Fitting a minibinder to a bacterial SH2 domain-containing protein

The surface our binder covers has two parts: a stretch of strands displaying a tryptophan and several arginines, and a proline-rich loop carrying another tryptophan and a glutamate. It belongs to an SH2 domain-containing protein from Alphaproteobacteria. Every structure and outcome we discuss is computed, with no binding experiment behind it.

Here is the target: MCTVDSALQDDCISLVQRRDAEGAYLIRIGTLQTVVTISLRRTWGSRTAFRQSHAIKTPRQPCPNWSCAPEAETPGDALRKAIIGLTMHYRKAVGEGHSPAEEWLVPGN

And here is the starting minibinder, 79 residues in four helices: GELRRAEEALYRAWVRNNGEMGRPARYFWRMAAKTKDKELARIYLREARKHARAARRMFEEFLKTPEGKEKLREILASQ

Modelled complex:
């Protein structure tokens, strides 16, 4: 089980603003300046759904990596899942020598 | 029949409540329609179908919960 506090401890993100009452978390990824908003919402079945303002598409990916299962049991688990989905691809691309680019962050809809 | 219609009605309500479940599929369908690159369009369509199937699997899991069963019963009773 992951808390919101622990989900935000990822060293690949910077917290810009935390709005617990609204379930909104504004972050930056790595050296990128684009602010990504992750929004959490309770949903049917006592689950927490998440929405991301951006997905990530690095040179390693043919298309953006939107989550197939944008929910989890708790707010912390949902937030961690959203963050891992972004940071895993970021770290992999940087580790392979690609220079971070703002264009990696693709606006959602 | 009546059960299938009720399940589809509940699915639409579930997607409206959990709007995040339908967004990726709609995103990729839109991207496929916009791109002129046929190979990329094919990739987008494959992603759209993957996400649509994932949303349906999650709905099937929701139907197994007490809340899912109760909501389905409510729709059937209203028919």
């Amino acid at each position: 089980m992951c808390t919101v506090d622990s989900a935000l401890q990822d060293d690949c993100i910077s917290l810009v603003q935390r709005r617990d009452a609204e379930g909104a978390y504004l972050i930056r990824i790595g050296t990128l300046q684009t602010v990504v908003t992750i929004s959490l919402r309770r949903t049917w079945g006592s689950r927490t759904a998440f929405r991301q303002s951006h997905a990530i598409k690095t040179p390693r990916q043919p298309c953006p990596n939107w989550s197939c299962a944008p929910e989890a049991e708790t707010p912390g688990d949902a937030l961690r899942k959203a963050i891992i989905g972004l940071t895993m691809h970021y770290r992999k691309a940087v580790g392979e020598g690609h220079s971070p680019a703002e264009e990696w962050l693709v606006p959602g809809n | 029949g009546e059960l299938r219609r009720a399940e589809e009605a509940l699915y639409r309500a579930w997607v409206r409540n959990n709007g995040e479940m339908g967004r990726p599929a709609r995103y990729f369908w839109r991207m496929a329609a916009k791109t002129k690159d046929k190979e990329l369009a094919r990739i987008y369509l494959r992603e759209a179908r993957k996400h649509a199937r994932a949303a349906r699997r999650m709905f099937e899991e929701f139907l197994k919960t007490p809340e899912g069963k109760e909501k389905l019963r409510e729709i059937l009773a209203s028919q």

At the outset, the binder's first and fourth helices and the end of its third gather around target W44. Its second and third helices cover the target loop from C63 to E71. Mutations always refer to the binder, and each trial is built on and compared with the best design so far, which we call the reference.

Consider R23K/R30F, both in the second helix. Relative to the starting design, predicted affinity is sharply lowered. Binder R23 lies against target R51 and N109, whereas lysine only grazes N109. Position 30 goes from brushing N109 to having no stable contact. Moving a positive charge away from R51 might seem helpful, but packing goes with it, and binder N17 also loses a hydrogen bond to the backbone of target W44.

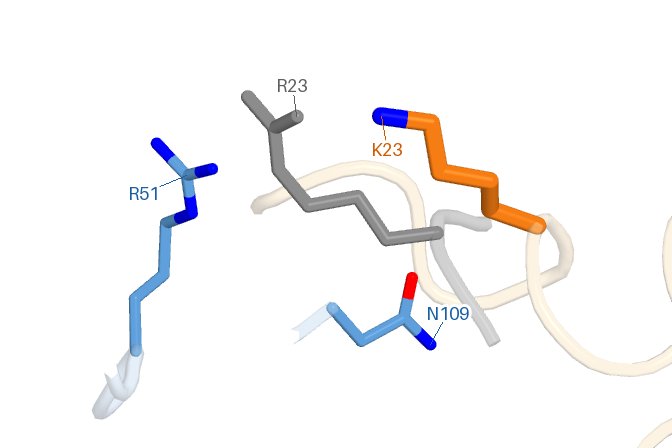
R23K beside target R51 and N109, with the old side chain in gray, the new one in orange and target residues in blue. The close-ups each come from a single predicted structure, whose polar contacts are dashed; the description keeps to bonds found in a majority of the models.

With N18R/F28Y, the modelled hold on the target tightens. In the first helix, arginine gives up the asparagine's hydrogen bond to target T43 but forms a salt bridge with target E71. In the second, tyrosine still packs against target W66, and trades packing on C63 and P64 for hydrogen bonds to the backbone of P64 and W66. A complementary charge and a hydroxyl that reaches the loop's backbone could both help. This pair becomes the reference.

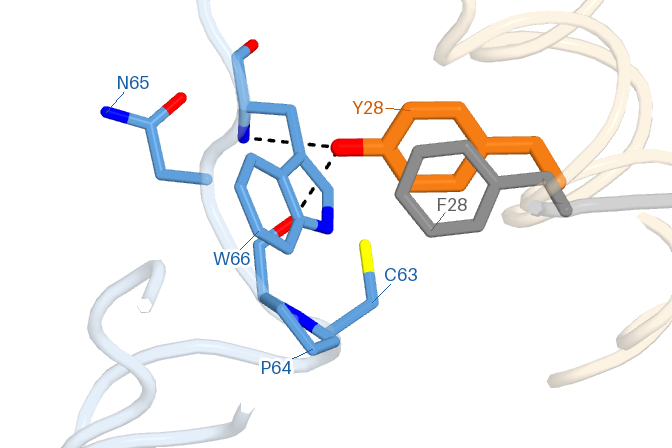
F28Y with target C63, P64, N65 and W66.

The E20Y/M58A variant is predicted to be better able to bind. Binder E20, in the loop after the first helix, only skims target R51 and N109. Tyrosine instead lies along target A69, P70 and E71 and hydrogen-bonds to E71. Meanwhile, alanine in the third helix surrenders the methionine's packing on A69 and E71. The ring may be taking over the space that methionine vacates, though we cannot separate their effects. Both mutations are carried forward.

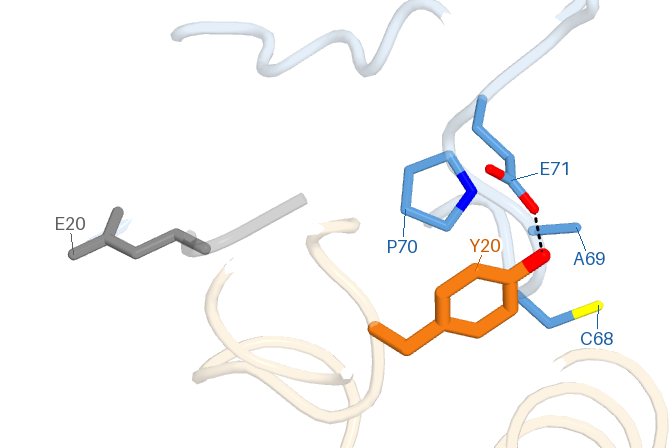
E20Y with target C68, A69, P70 and E71, the old binder overlaid on the new pose.

Now consider A13W/H51M. Computed affinity falls steeply, and the binder can no longer be placed reliably. In the reference, binder A13 sits against target W44, while H51, in the third helix, touches target W66 and C68 and hydrogen-bonds to the W66 backbone. Tryptophan may be too bulky for the alanine's place, and methionine cannot supply the histidine's polar nitrogens, but we have no trustworthy structure to check either idea.

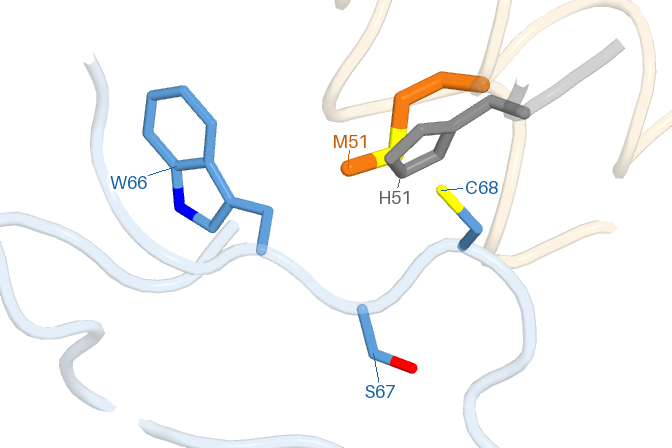
H51M with target W66, S67 and C68.

With N17E/Y20E, the predicted grip loosens. Glutamate at 17, in the first helix, gains a salt bridge to target R41, but loses the asparagine's packing on T43 and hydrogen bond to the W44 backbone. Glutamate at 20 abandons target A69, P70 and E71 and scarcely reaches R51. The new charge pair apparently does not cover these losses.

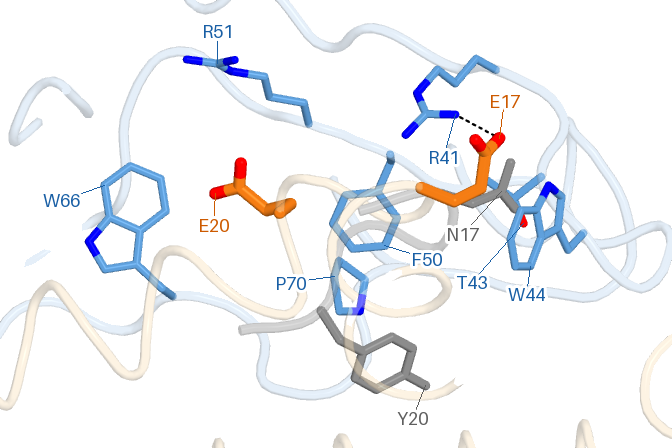
N17E/Y20E with target R41, T43, W44, F50, R51, W66 and P70.

The A13L/N17F variant is expected to be far less able to bind, and it yields no dependable model of the complex. Binder A13 and N17 both rest against target W44, a helical turn apart. Enlarging them together plausibly crowds the tryptophan, and phenylalanine has no amide with which to engage the target's backbone.

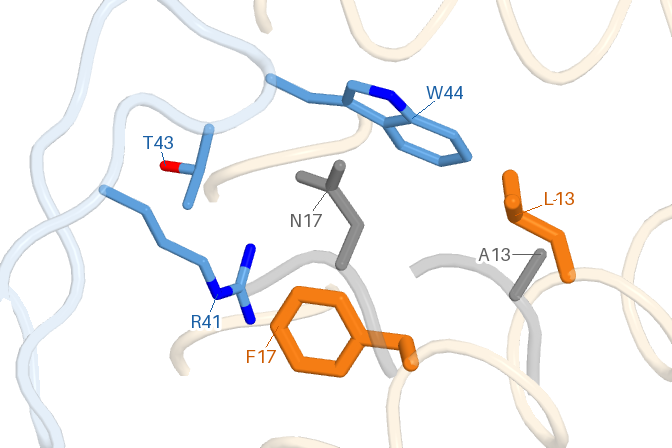
A13L/N17F with target R41, T43 and W44, the variant overlaid on the earlier design's pose.

Take N17Q/E47D. Predicted affinity is greatly lowered. Glutamine preserves the asparagine's contacts with target R41, T43 and W44, and position 47, in the third helix, just grazes target C63 either way. Binder R16 loses its backbone hydrogen bond to R41, but new bonds appear elsewhere, so the contacts do not explain a drop this large.

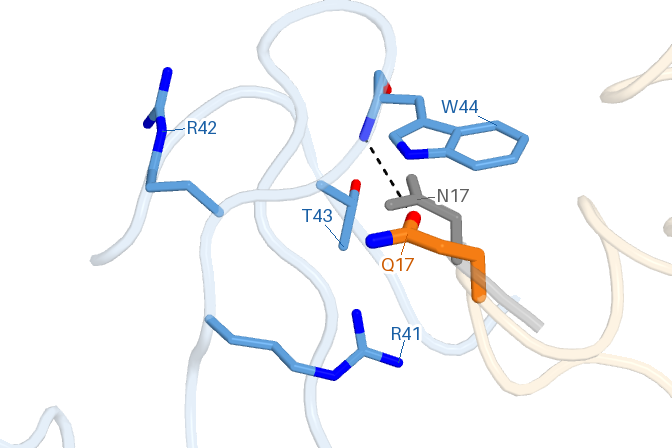
N17Q with target R41, R42, T43 and W44.

With Y20H/Y28M, the computed hold loosens considerably. Histidine at 20 leaves the target's A69 to E71 stretch for R51 and N109, hydrogen-bonding to R51. Methionine at 28 still touches target W66 but loses the tyrosine's hydrogen bonds to the loop backbone. Both tyrosine hydroxyls are gone at once, and the new contacts seem a poor substitute.

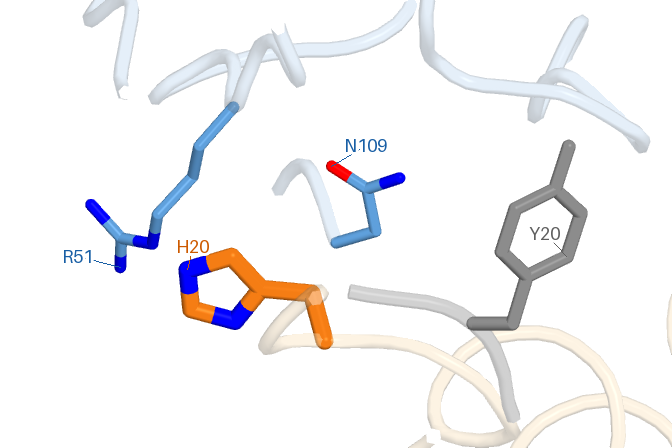
Y20H with target R51 and N109, the old binder overlaid on the new pose.

The N17E/R18G variant is predicted to be much less able to bind. Glycine makes a backbone-to-backbone hydrogen bond with target W44, but the arginine's salt bridge to target E71 disappears. Glutamate at 17 retains only the backbone bond to target R41, and binder Y20 shifts off A69 and P70 toward R41 and R51. Glycine may also unsettle the end of the helix.

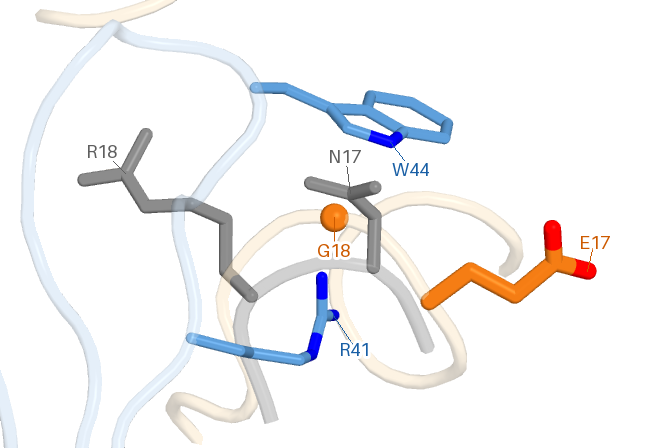
N17E/R18G with target R41 and W44, the old binder overlaid on the new pose.

Consider R23L/Y27M, in the second helix. Modelled affinity drops a long way. Leucine touches target N109 as the arginine does, while position 27 moves from target P64 to W66. Farther off, binder Y20 loses its contacts with target A69 and E71, hydrogen bond included. Aromatic rings sit well against proline, so removing this one may disturb how the binder rests on the whole loop.

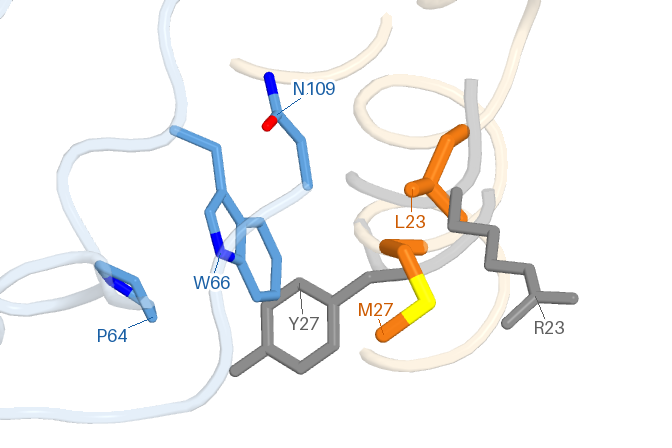
R23L/Y27M with target P64, W66 and N109.

With N17E/R18Q, the expected grip loosens. Glutamate at 17 pairs with target R41, and glutamine at 18 hydrogen-bonds to target T43 and takes over the bond to the W44 backbone. However, the salt bridge to target E71 is lost, as is binder R16's backbone bond to R41. These polar contacts may soften the loss compared with glycine at 18.

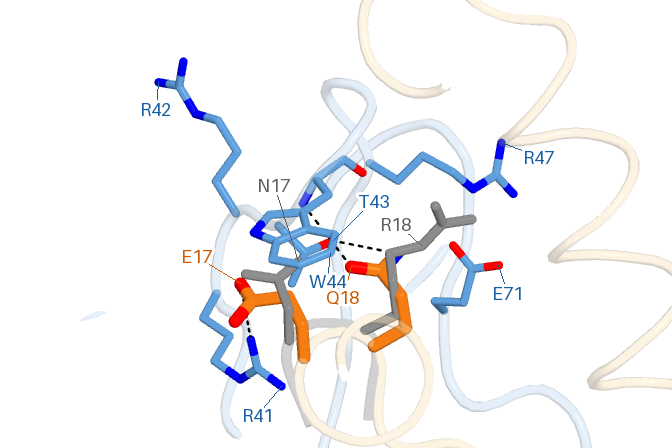
N17E/R18Q with target R41, R42, T43, W44, R47 and E71.

The A33R/E47Q variant is predicted to be better able to bind. Position 33, in the second helix, has no lasting target contact before or after, and position 47 still only brushes target C63. The contacts offer no explanation; an effect of overall charge or of the binder's own fold is conceivable. This becomes the reference.

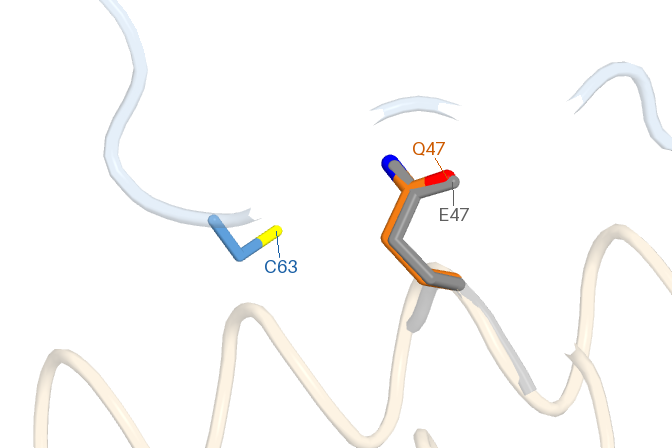
E47Q beside target C63.

Take P24L/F62Q. Computed affinity is sharply lowered, with no reliable placement of the binder. In the reference, binder P24, early in the second helix, lies against target W66 and N109, and F62, in the third, lies against target W44. A bulkier residue at one and a polar residue at the other could spoil the fit around both tryptophans.

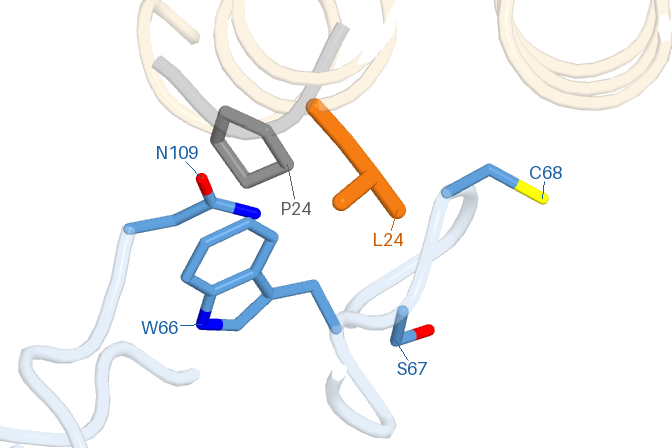
P24L with target W66, S67, C68 and N109.

With N17E/Y27F, the modelled hold weakens greatly. Phenylalanine keeps the tyrosine's packing on target P64 and W66. Glutamate gains a salt bridge to target R41 and a hydrogen bond to T43, but loses the bond to the W44 backbone, and binder R16 again lets go of R41. Glutamate cannot donate a hydrogen bond as asparagine does, which may matter, though the missing hydroxyl at 27 could too.

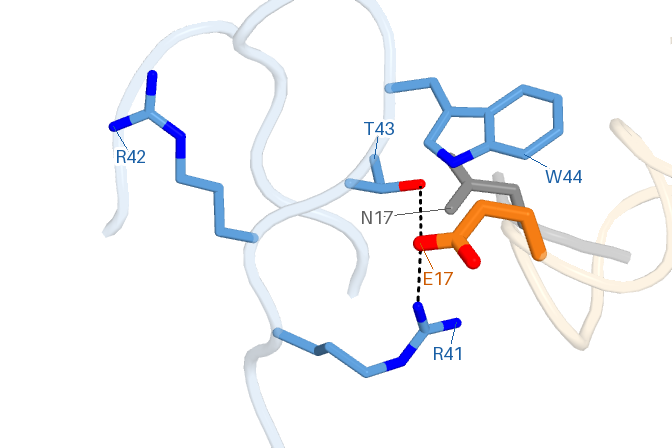
N17E with target R41, R42, T43 and W44.

The R18K/L40Y variant is expected to be far less able to bind. Lysine keeps the salt bridge to target E71 and the bond to the W44 backbone, and trades contact with R47 for bonds to R41 and T43. Tyrosine at 40, in the third helix, touches target P62 just as leucine does. Binder R16's bond to R41 is lost, but little else accounts for so large a decline.

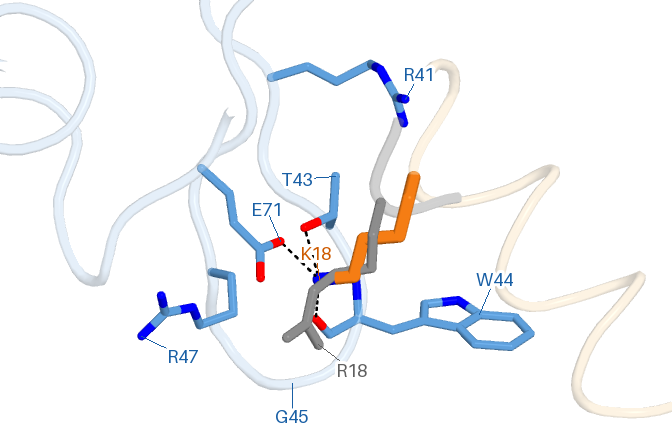
R18K with target R41, T43, W44, G45, R47 and E71.

Consider Y20L/P24A. Predicted affinity is lowered. Where tyrosine spans target C68 to E71 and hydrogen-bonds to E71, leucine reaches only P70. Alanine at 24 keeps the proline's contact with target W66 but not N109. Both replacements are smaller, and the reduced coverage probably contributes.

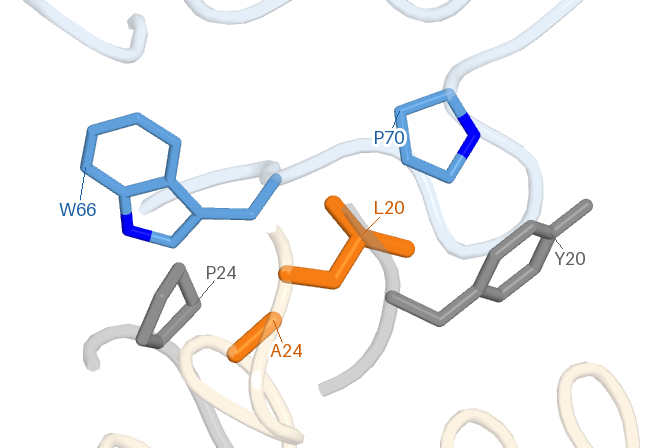
Y20L/P24A with target W66 and P70, the old binder overlaid on the new pose.

The best design overall therefore carries N18R/E20Y/F28Y/A33R/E47Q/M58A. It is predicted to bind far better than the starting design, with a confidently modelled interface.

Its sequence is: GELRRAEEALYRAWVRNRGYMGRPARYYWRMARKTKDKELARIYLRQARKHARAARRAFEEFLKTPEGKEKLREILASQ

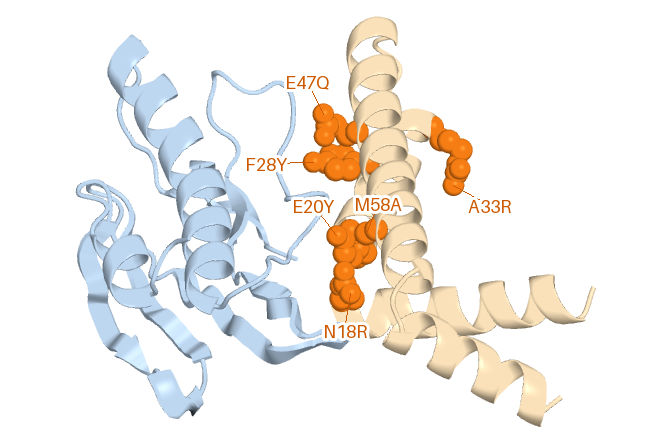
The final complex, with the target in pale blue, the binder in pale orange and side chains that differ from the start as orange spheres.

So what does this target want? Since mutations come in pairs, our lessons about single positions are inferences. The predictions favor enclosing target W44 with binder L10, W14, F62, E67 and K71, a small alanine at 13, and an asparagine at 17 that bonds to the target's backbone. At target E71, they favor arginine at 18 for a salt bridge and tyrosine at 20, which also covers C68 to P70. Around target P64 and W66, they favor proline at 24, tyrosine at 27, and the backbone-bonding rings of Y28 and H51.

They disfavor variants that add bulk at 13, replace either tyrosine at 20 or 28, or change asparagine 17, even for a salt bridge to target R41. Similar chemistry is no guarantee either: the variants with lysine for arginine at 18 or 23 both fare much worse in the predictions.